# Side-chain replacements in a minibinder for a DUF732 protein

The target is a DUF732 domain-containing protein from Synechococcales, possibly just one domain of it.

Target sequence: MSQESTIASIVADFKEEPRNKIVISSIDLCSYASEELGSELSPQSLAKAVTAFEDGEANEADERIIDAATSLCHQVANRCWGECEDEEEDEWSEVDISTEWSDFYSDNASDLFVTIYQD

Starting binder: SSERREAVRALEFIKRKVRRTVDSDRRDEAVAFLDELIRMAEAGDERLAESIEEFLRMVEANPELKPMRMDLRMLLRKLRRQ

A model of the two together, with the target as the first chain:
């Protein structure tokens, strides 16, 4: 699934019921980040990177994974809560958000999600 | 500066998260520590990153505070990239 398709799906769901928080699944995070990274990212690899980052033990590859996944959060937020600055160029204002990652345990990496909040 | 404002916003979010999710005497202790970090961020105190690392040690020692680790690590990374 392409990055634009992933963003469009989440935004379409938001527009059916606008709200001040959005939950983004590990499936969407991995789909988006895979395109950014140029290689397929599994939910298990994402969970490992998040855990390593939380523990202060993230290496360069882990940080690239976190940055790629976090980029989806910002893209979604800008389109859901931002102002459209140029409809033809699909340009949206940047908005401030806060993120909350679900707890990670190795048994349930596919249950990973991130919640973003409009601040 | 916008850098100070961002740090304050991040710390205030973490404080709200602590108040919402922590249900023990550790809540008041964590909030007090976060209030001090917020004052340091507002002042542009250069020791902020070191003080966040101190708070992380408290967080690591208390299982109910461990969900704050991601937020604190992201803030710390942002401060050190500046």
């Amino acid at each position: 699934m392409s990055q634009e398709s992933t963003i469009a799906s989440i935004v379409a769901d938001f527009k059916e019921e606008p709200r001040n928080k959005i939950v983004i699944s590990s499936i969407d995070l991995c789909s988006y980040a895979s395109e950014e990274l140029g290689s397929e990212l599994s939910p298990q690899s994402l969970a490992k990177a998040v855990t390593a980052f939380e523990d202060g033990e993230a290496n360069e590859a882990d940080e690239r994974i976190i940055d790629a996944a976090t980029s989806l959060c910002h893209q979604v937020a800008n389109r859901c809560w931002g102002e459209c600055e140029d409809e033809e160029e699909d340009e949206w204002s940047e908005v401030d958000i806060s993120t909350e990652w679900s707890d990670f345990y190795s048994d349930n990496a596919s249950d990973l999600f991130v919640t973003i909040y409009q601040d | 500066s916008s850098e100070r404002r961002e740090a304050v916003r991040a710390l205030e979010f973490i404080k709200r998260k602590v108040r919402r999710t922590v249900d023990s005497d550790r809540r008041d202790e964590a909030v007090a520590f976060l209030d001090e970090l917020i004052r340091m961020a507002e002042a542009g105190d250069e020791r902020l990153a070191e003080s966040i690392e101190e708070f992380l040690r408290m967080v690591e020692a208390n299982p109910e505070l461990k969900p704050m680790r991601m937020d604190l690590r992201m803030l710390l990374r942002k401060l050190r990239r500046q």

Every structure and binding effect described here is predicted by computation, not measured.

## Helix 4 and the target's acidic edge

Binder Met68, in helix 4, has no steady contact with the target. Does p.Met68Arg cost any predicted binding compared with the reference, the best design so far and for now the starting one?

Yes, binding is predicted to weaken. The mutant has no reliable docked position, so contacts cannot explain the loss. A positive charge might seem suited to this acidic target, but adding one is not enough here. The reference stays.

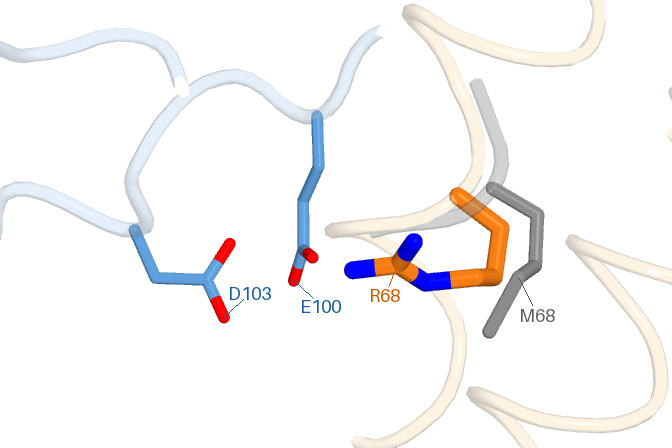
Binder p.Met68Arg with target Glu100 and Asp103, showing the old side chain in gray, the new one in orange and target residues in blue. Here and below, any dashes link polar atoms that lie close in one sampled model; the discussion ignores those that don't recur across predictions.

Next door, binder Arg69 lies against target Glu54 and forms salt bridges with Glu54 and Asp55. Is p.Arg69Asn predicted to help, hurt or be neutral?

It hurts, and the complex can no longer be modelled with confidence. Asparagine is short and uncharged, so it probably cannot replace arginine's pairing with these carboxylates. Arg69 is kept.

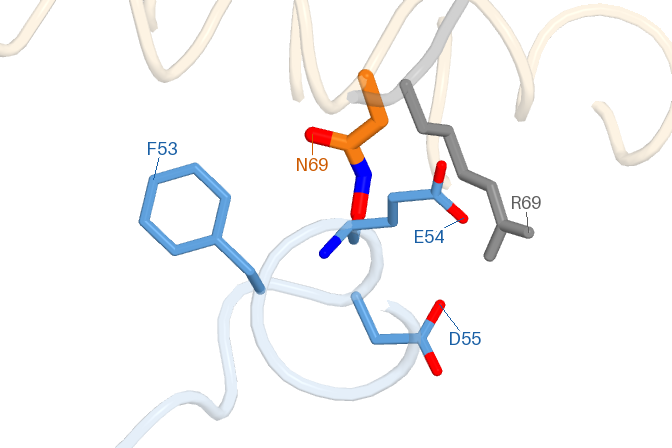
Binder p.Arg69Asn with target Phe53, Glu54 and Asp55.

## Contacts across the binder's helices

Binder Lys17 in helix 1 rests on target Glu100, Glu60 in helix 3 grazes target Glu54, and Met70 in helix 4 packs against target Phe53, Glu54 and Trp101. What is the expected outcome of p.Lys17Gln/p.Glu60Ala/p.Met70Ser?

Binding is likely impaired relative to the reference, and the docking is uncertain. Small, polar serine would plausibly leave the aromatic patch poorly covered, while glutamine removes a positive charge beside an acid. No replacement can be blamed individually, and none is kept.

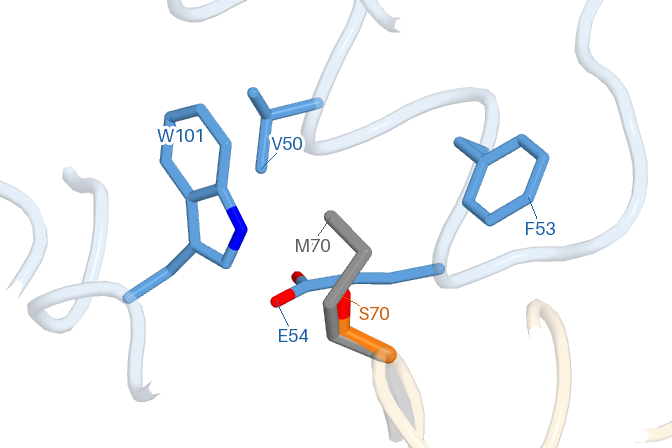
Binder p.Met70Ser with target Val50, Phe53, Glu54 and Trp101.

In helix 1, binder Phe13 sits against Ser98 on a target strand. With p.Phe13Asn, would the binder be predicted to hold on more firmly?

Yes, more firmly, and this mutant becomes the reference. Asn13 only brushes target Asp96, Ile97 and Asp119, so no strong new contact accounts for the gain. A polar amide may simply suit this exposed, acidic stretch better than a bulky hydrophobic ring.

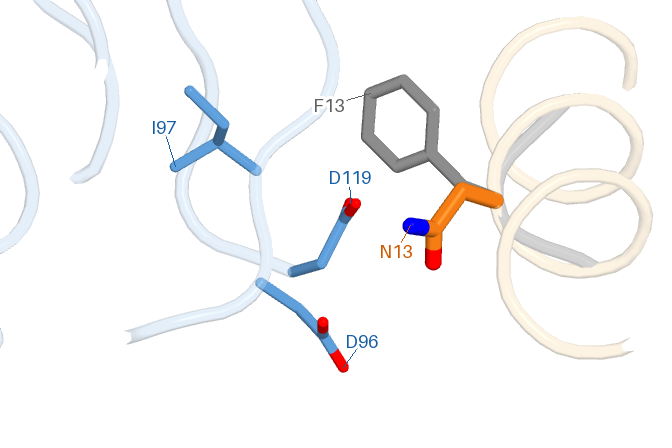
Binder p.Phe13Asn with target Asp96, Ile97 and Asp119.

Binder Arg20, in helix 1, hydrogen-bonds to target Ser98 and leans on Tyr117. Binder Glu60 lies near the like charge of target Asp55. Binder Arg73, in helix 4, covers target Phe53, Glu54 and Gly56 and bonds to the Glu54 backbone. Does p.Arg20Asp/p.Glu60Trp/p.Arg73His cost any predicted binding?

Yes, a great deal, and no dependable complex emerges. Any relief from removing the Glu60 charge may be outweighed by losing both arginines and presenting aspartate to an acidic surface. The effects cannot be separated, and the reference stands.

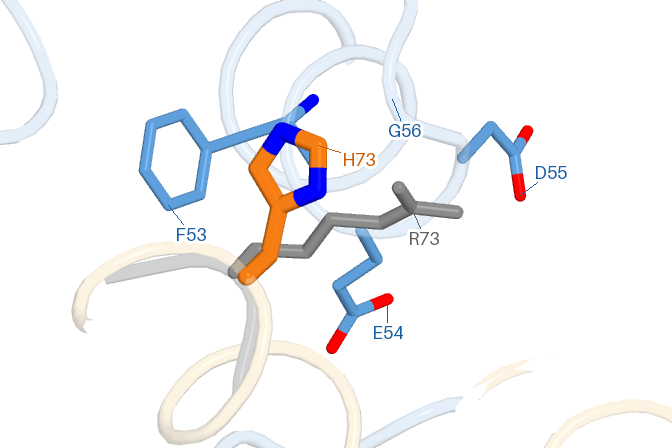
Binder p.Arg73His with target Phe53, Glu54, Asp55 and Gly56.

With Asn13 in place, binder Met68 still has no lasting target contact. Should p.Met68Arg on this background help, hurt or be neutral?

It is predicted to hurt. The binder's placement is again uncertain, leaving no contacts from which to read a cause. Met68 stays.

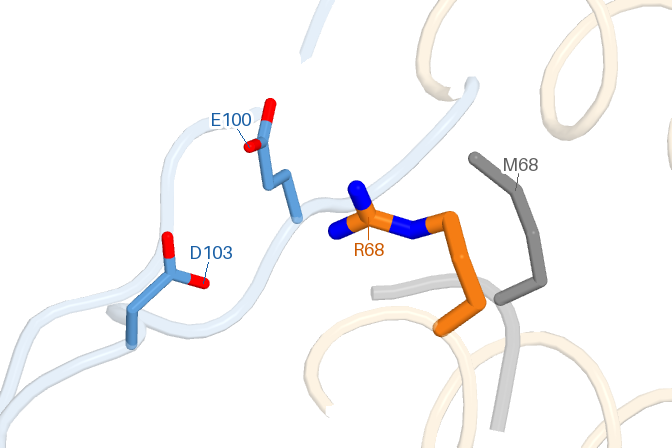
Binder p.Met68Arg with target Glu100 and Asp103.

Binder Arg16, in helix 1, just reaches target Asp119, while Arg20 engages target Ser98 and Tyr117. Binder Pro67, in helix 4, has no steady partner. How is p.Arg16Lys/p.Arg20Gln/p.Pro67Asp expected to compare with the reference?

Binding is likely much impaired, with no trustworthy docking. Helix 1 may depend on the reach and hydrogen bonding of its arginines, though the added acid or the loss of proline could also matter. All three replacements are dropped.

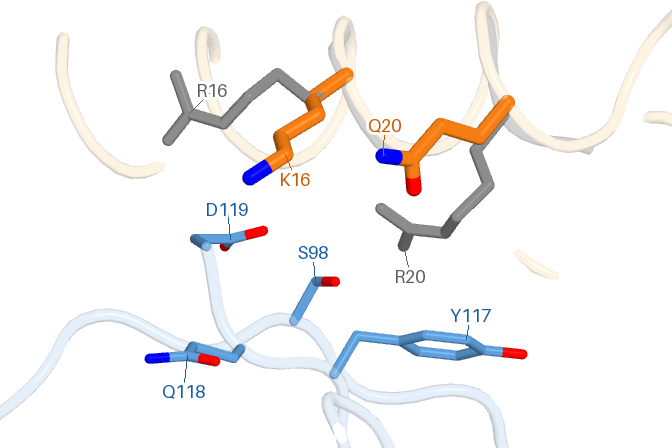
Binder p.Arg20Gln/p.Arg16Lys with target Ser98, Tyr117, Gln118 and Asp119.

## Helix 4 around target Phe53 and Glu100

Binder Arg77 lies against target Phe53 and forms salt bridges with Glu63 and Asp67. Would p.Arg77Tyr give a firmer predicted hold?

No, a far weaker one, and the model settles on no convincing arrangement. Tyrosine could in principle pack against a phenylalanine, but it offers the neighboring acids no positive charge. Arginine probably suits this site because it does both jobs, and it is retained.

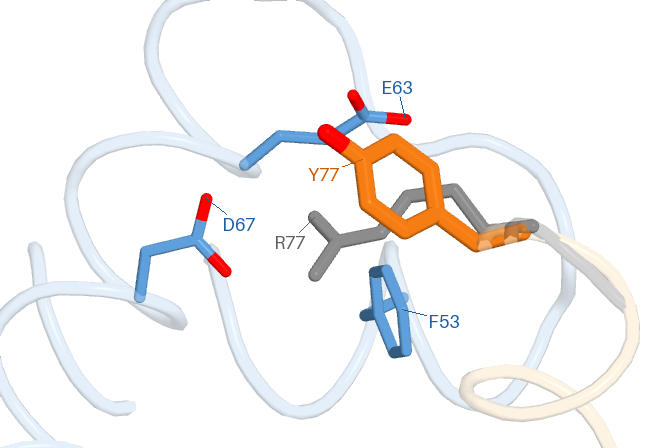
Binder p.Arg77Tyr with target Phe53, Glu63 and Asp67.

In the current reference, binder Met70 nestles among target Val50, Phe53, Glu54 and Trp101. Does p.Met70Phe cost anything in predicted binding?

No, it gains binding and becomes the reference. Phe70 keeps the contacts with target Phe53, Glu54 and Trp101, leaves Val50, and reaches Ile66 and the target's Thr70. Binder Arg73 also gains a hydrogen bond to the backbone of target Asp55. A broad, rigid ring probably fills this largely hydrophobic patch better than flexible methionine.

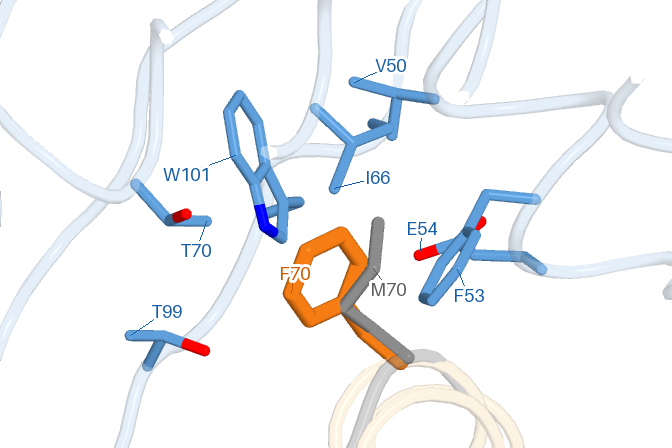
Binder p.Met70Phe with target Val50, Phe53, Glu54, Ile66, Thr70 and Trp101.

Binder Met68 remains without a steady partner now that Phe70 is present. Does p.Met68Arg help, hurt or leave the prediction unchanged?

It hurts, so the reference is unchanged. Arg68 does form a salt bridge with target Glu100, but binder Arg20 loses its packing against target Tyr117, and binder Arg73 loses its bond to the target's Asp55 backbone. On this background, the new ion pair apparently does not make up for the disturbance elsewhere.

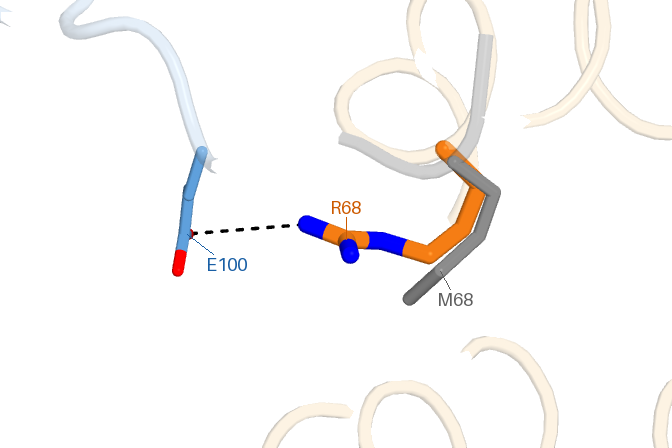
Binder p.Met68Arg with target Glu100.

Binder Arg73 spreads over target Phe53, Glu54 and Gly56 and hydrogen-bonds to the backbone of Glu54 and Asp55. What binding outcome is expected from p.Arg73Asn?

It is likely much impaired, and Arg73 stays. Asn73 bonds to the backbone of target Phe53 and Glu54 but packs only against Phe53. Binder Asp71 loses a hydrogen bond to target Thr99. Other shifts look favorable: binder Arg16 settles against target Asp119, binder Arg20 pairs with target Glu100, and binder Glu60 is no longer close to target Asp55. Reduced coverage may matter in this setting, but the contacts do not fully explain so large a loss.

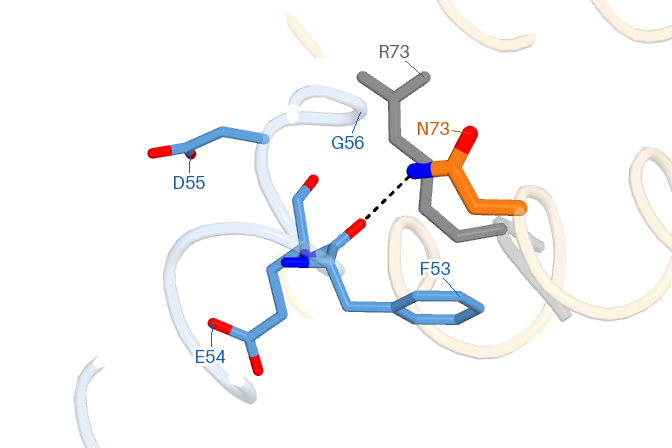
Binder p.Arg73Asn with target Phe53, Glu54, Asp55 and Gly56.

In the same reference, binder Asn13 rests on target Asp119, Met68 has no steady partner, and Arg73 covers the target's Phe53 to Gly56 stretch. Would p.Asn13Gln/p.Met68Arg/p.Arg73Asn be predicted to grip more firmly?

Yes, and all three replacements enter the reference. Gln13 hydrogen-bonds to target Asp119 and the Ile97 backbone. Arg68 pairs with target Glu100, while Asn73 bonds to the backbone of target Phe53 and Glu54 and touches Gly56.

Helix 4 also gains contacts from binder Phe70 to target Val50, binder Met74 to target Ile66, and binder Arg77 to the target's Ala58 backbone. Binder Glu60 is no longer near target Asp55. In exchange, binder Arg9 loses its salt bridge to target Asp96, and Phe70 leaves target Thr70.

Two of these replacements were unfavorable alone, so their value depends on context. Glutamine's longer reach may help seat the binder in a way that accommodates them, but it was not tested alone, and the credit belongs to the combination.

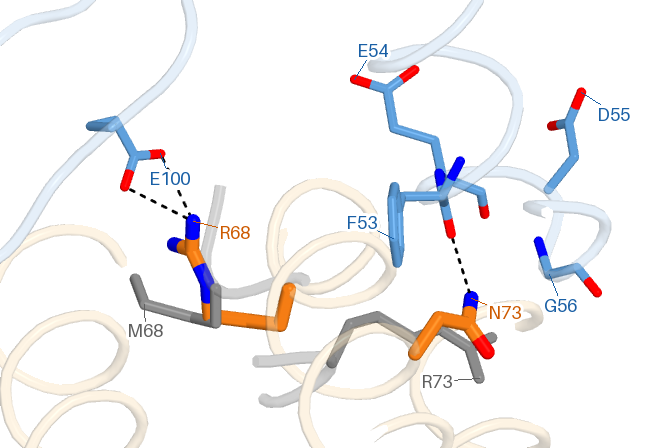
Binder p.Arg73Asn/p.Met68Arg with target Phe53, Glu54, Asp55, Gly56 and Glu100.

## Helix 1 and the target's strands

Binder Arg20 now makes only light contact with target Ser98 and Tyr117. Does p.Arg20Lys cost any predicted binding?

Yes, a large amount, and the docking becomes unreliable. Since lysine keeps the charge, arginine's flat guanidinium group and wider hydrogen bonding may be what matters. That fits the losses in mutants with aspartate or glutamine here, although such faint contacts hardly account for the size of the effect. Arg20 is kept.

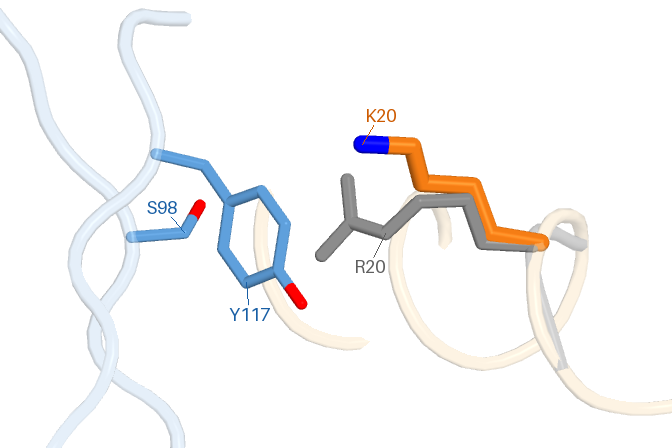
Binder p.Arg20Lys with target Ser98 and Tyr117.

Binder Arg9, in helix 1, skims target Asp96. Neither Arg19 in that helix nor Ala49 in helix 3 steadily touches the target. Is p.Arg9Lys/p.Arg19Leu/p.Ala49Leu expected to help, hurt or be neutral?

It helps in the prediction and becomes the reference. Lys9 forms a salt bridge with target Asp96, while both leucines stay out of steady contact. The restored ion pair is a plausible contributor, but the leucines could act through the binder's own fold, and this mutant cannot distinguish the two.

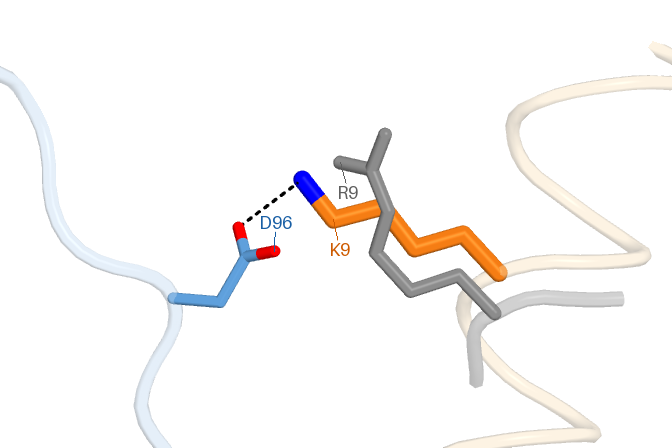
Binder p.Arg9Lys with target Asp96.

Binder Lys9 pairs with target Asp96, and binder Arg16 both packs against and pairs with target Asp119. Binder Ile52, in helix 3, has no lasting target contact. How should p.Lys9Arg/p.Arg16Lys/p.Ile52Val fare against the reference?

Binding is likely much impaired, with no well-defined complex, and the mutant is set aside. All charges are preserved, which suggests that shape matters. Both mutants containing Lys16 fare badly, but neither isolates it, and the smaller valine might also loosen the binder's internal packing.

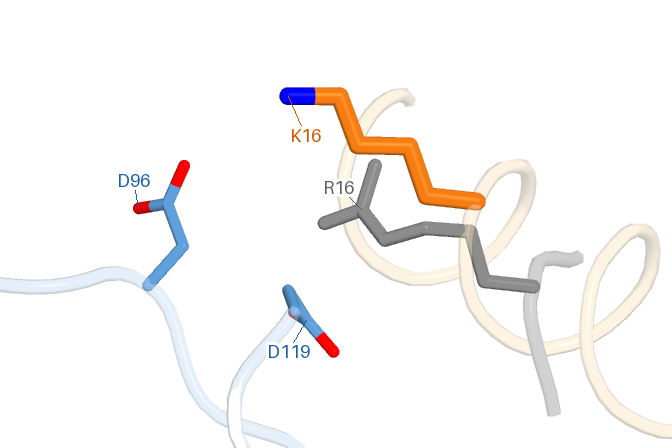
Binder p.Arg16Lys with target Asp96 and Asp119.

## The ends of helix 4 and the aromatic patch

Binder Arg68 forms a salt bridge with target Glu100. At the other end of helix 4, Lys78 grazes target Glu63 and Asp67, and Arg81 pairs with target Glu63. Would p.Arg68Gln/p.Lys78Arg/p.Arg81Ile tighten the predicted hold?

No, it loosens it greatly, and the reference stays. None of the new side chains keeps a steady target contact. Binder Asn73, Met74 and Arg77 also lose their respective contacts with target Gly56, Ile66 and the Ala58 backbone. New contacts from binder Lys9, Asn73 and Arg77 to target Asp96, Phe53 and Asp67, respectively, do not compensate. Removing ion pairs from both ends may let the helix shift, though the individual contributions are unknown.

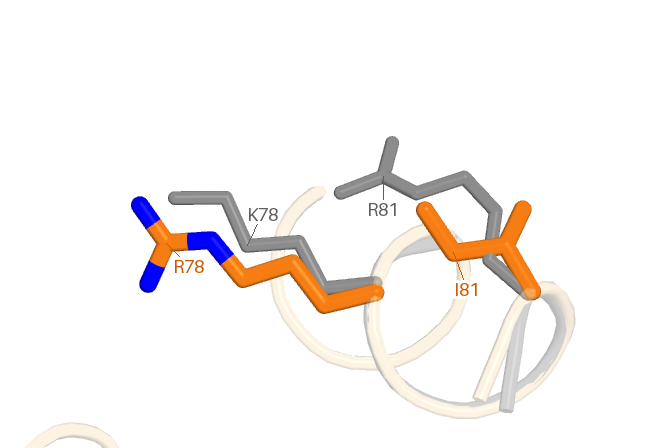
Binder p.Arg81Ile/p.Lys78Arg, with no target residue close enough to be drawn.

Binder Lys17 hydrogen-bonds to the backbone of target Thr99 and, like binder Arg68, pairs with target Glu100. Binder Phe70 fits among target Val50, Phe53, Glu54, Ile66 and Trp101. Does p.Lys17Asn/p.Arg68Ile/p.Phe70Leu cost any predicted binding?

Yes, much of it is lost, and the binder cannot be placed with confidence. The mutant removes the positive partners of target Glu100 and puts a smaller, nonaromatic side chain at the hydrophobic patch. Either could explain the loss, and none of the replacements is adopted.

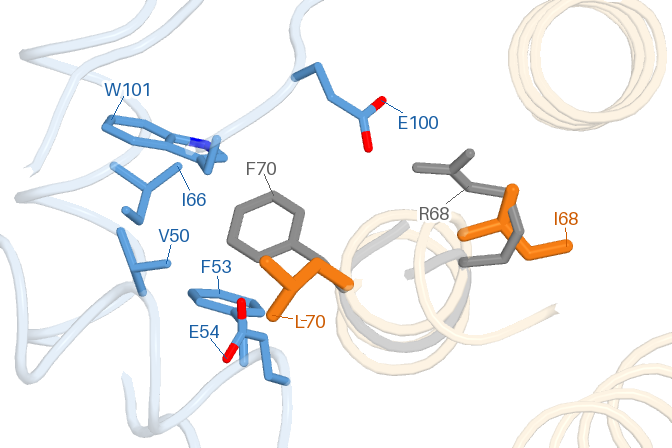
Binder p.Phe70Leu/p.Arg68Ile with target Val50, Phe53, Glu54, Ile66, Glu100 and Trp101.

## The whole interface

The best design overall differs from the start by p.Arg9Lys/p.Phe13Gln/p.Arg19Leu/p.Ala49Leu/p.Met68Arg/p.Met70Phe/p.Arg73Asn. It is predicted to bind far better than the starting binder, and its interface is modelled with confidence.

Final binder: SSERREAVKALEQIKRKVLRTVDSDRRDEAVAFLDELIRMAEAGDERLLESIEEFLRMVEANPELKPRRFDLNMLLRKLRRQ

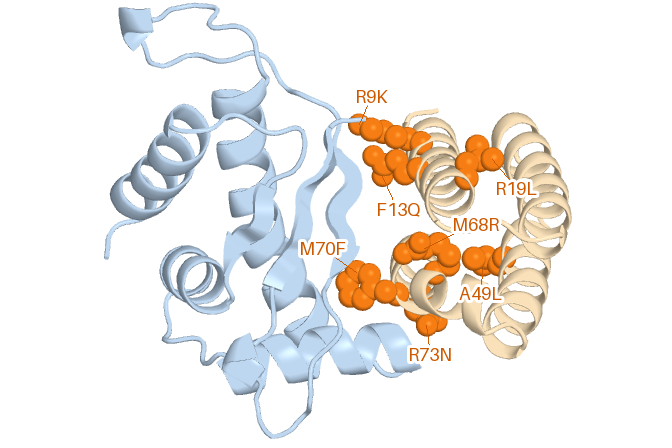
The final complex, with the target in pale blue, the binder in pale orange and side chains that differ from the start as orange spheres.

The predictions favor a hydrophobic center surrounded by well-placed positive charges. On binder helix 4, aromatic Phe70 fills the patch around target Phe53, Ile66 and Trp101, with Met74 packing alongside. Binder Arg69 pairs with target Asp55, and Arg77 and Arg81 pair with target Glu63. Binder Arg68, facing target Glu100, and Asn73, bonding to the target's Phe53 backbone, are favored only as part of the combination with Gln13.

On helix 1, the predictions favor a polar amide at position 13 beside the target's Ile97 backbone. Binder Lys9, Arg16 and Lys17 supply positive charges to target Asp96, Asp119 and Glu100, respectively, and binder Arg20 rests on target Tyr117.

The predictions argue against removing the charge at binder positions 69 or 77, or replacing Arg20 even with lysine. Less directly, because the evidence comes from combined replacements, they discourage shrinking position 70, using lysine at 16, or stripping the charges from 17 and 81. They also give no support to adding positive charge indiscriminately, since its value on this acidic target depends on how the rest of the binder sits.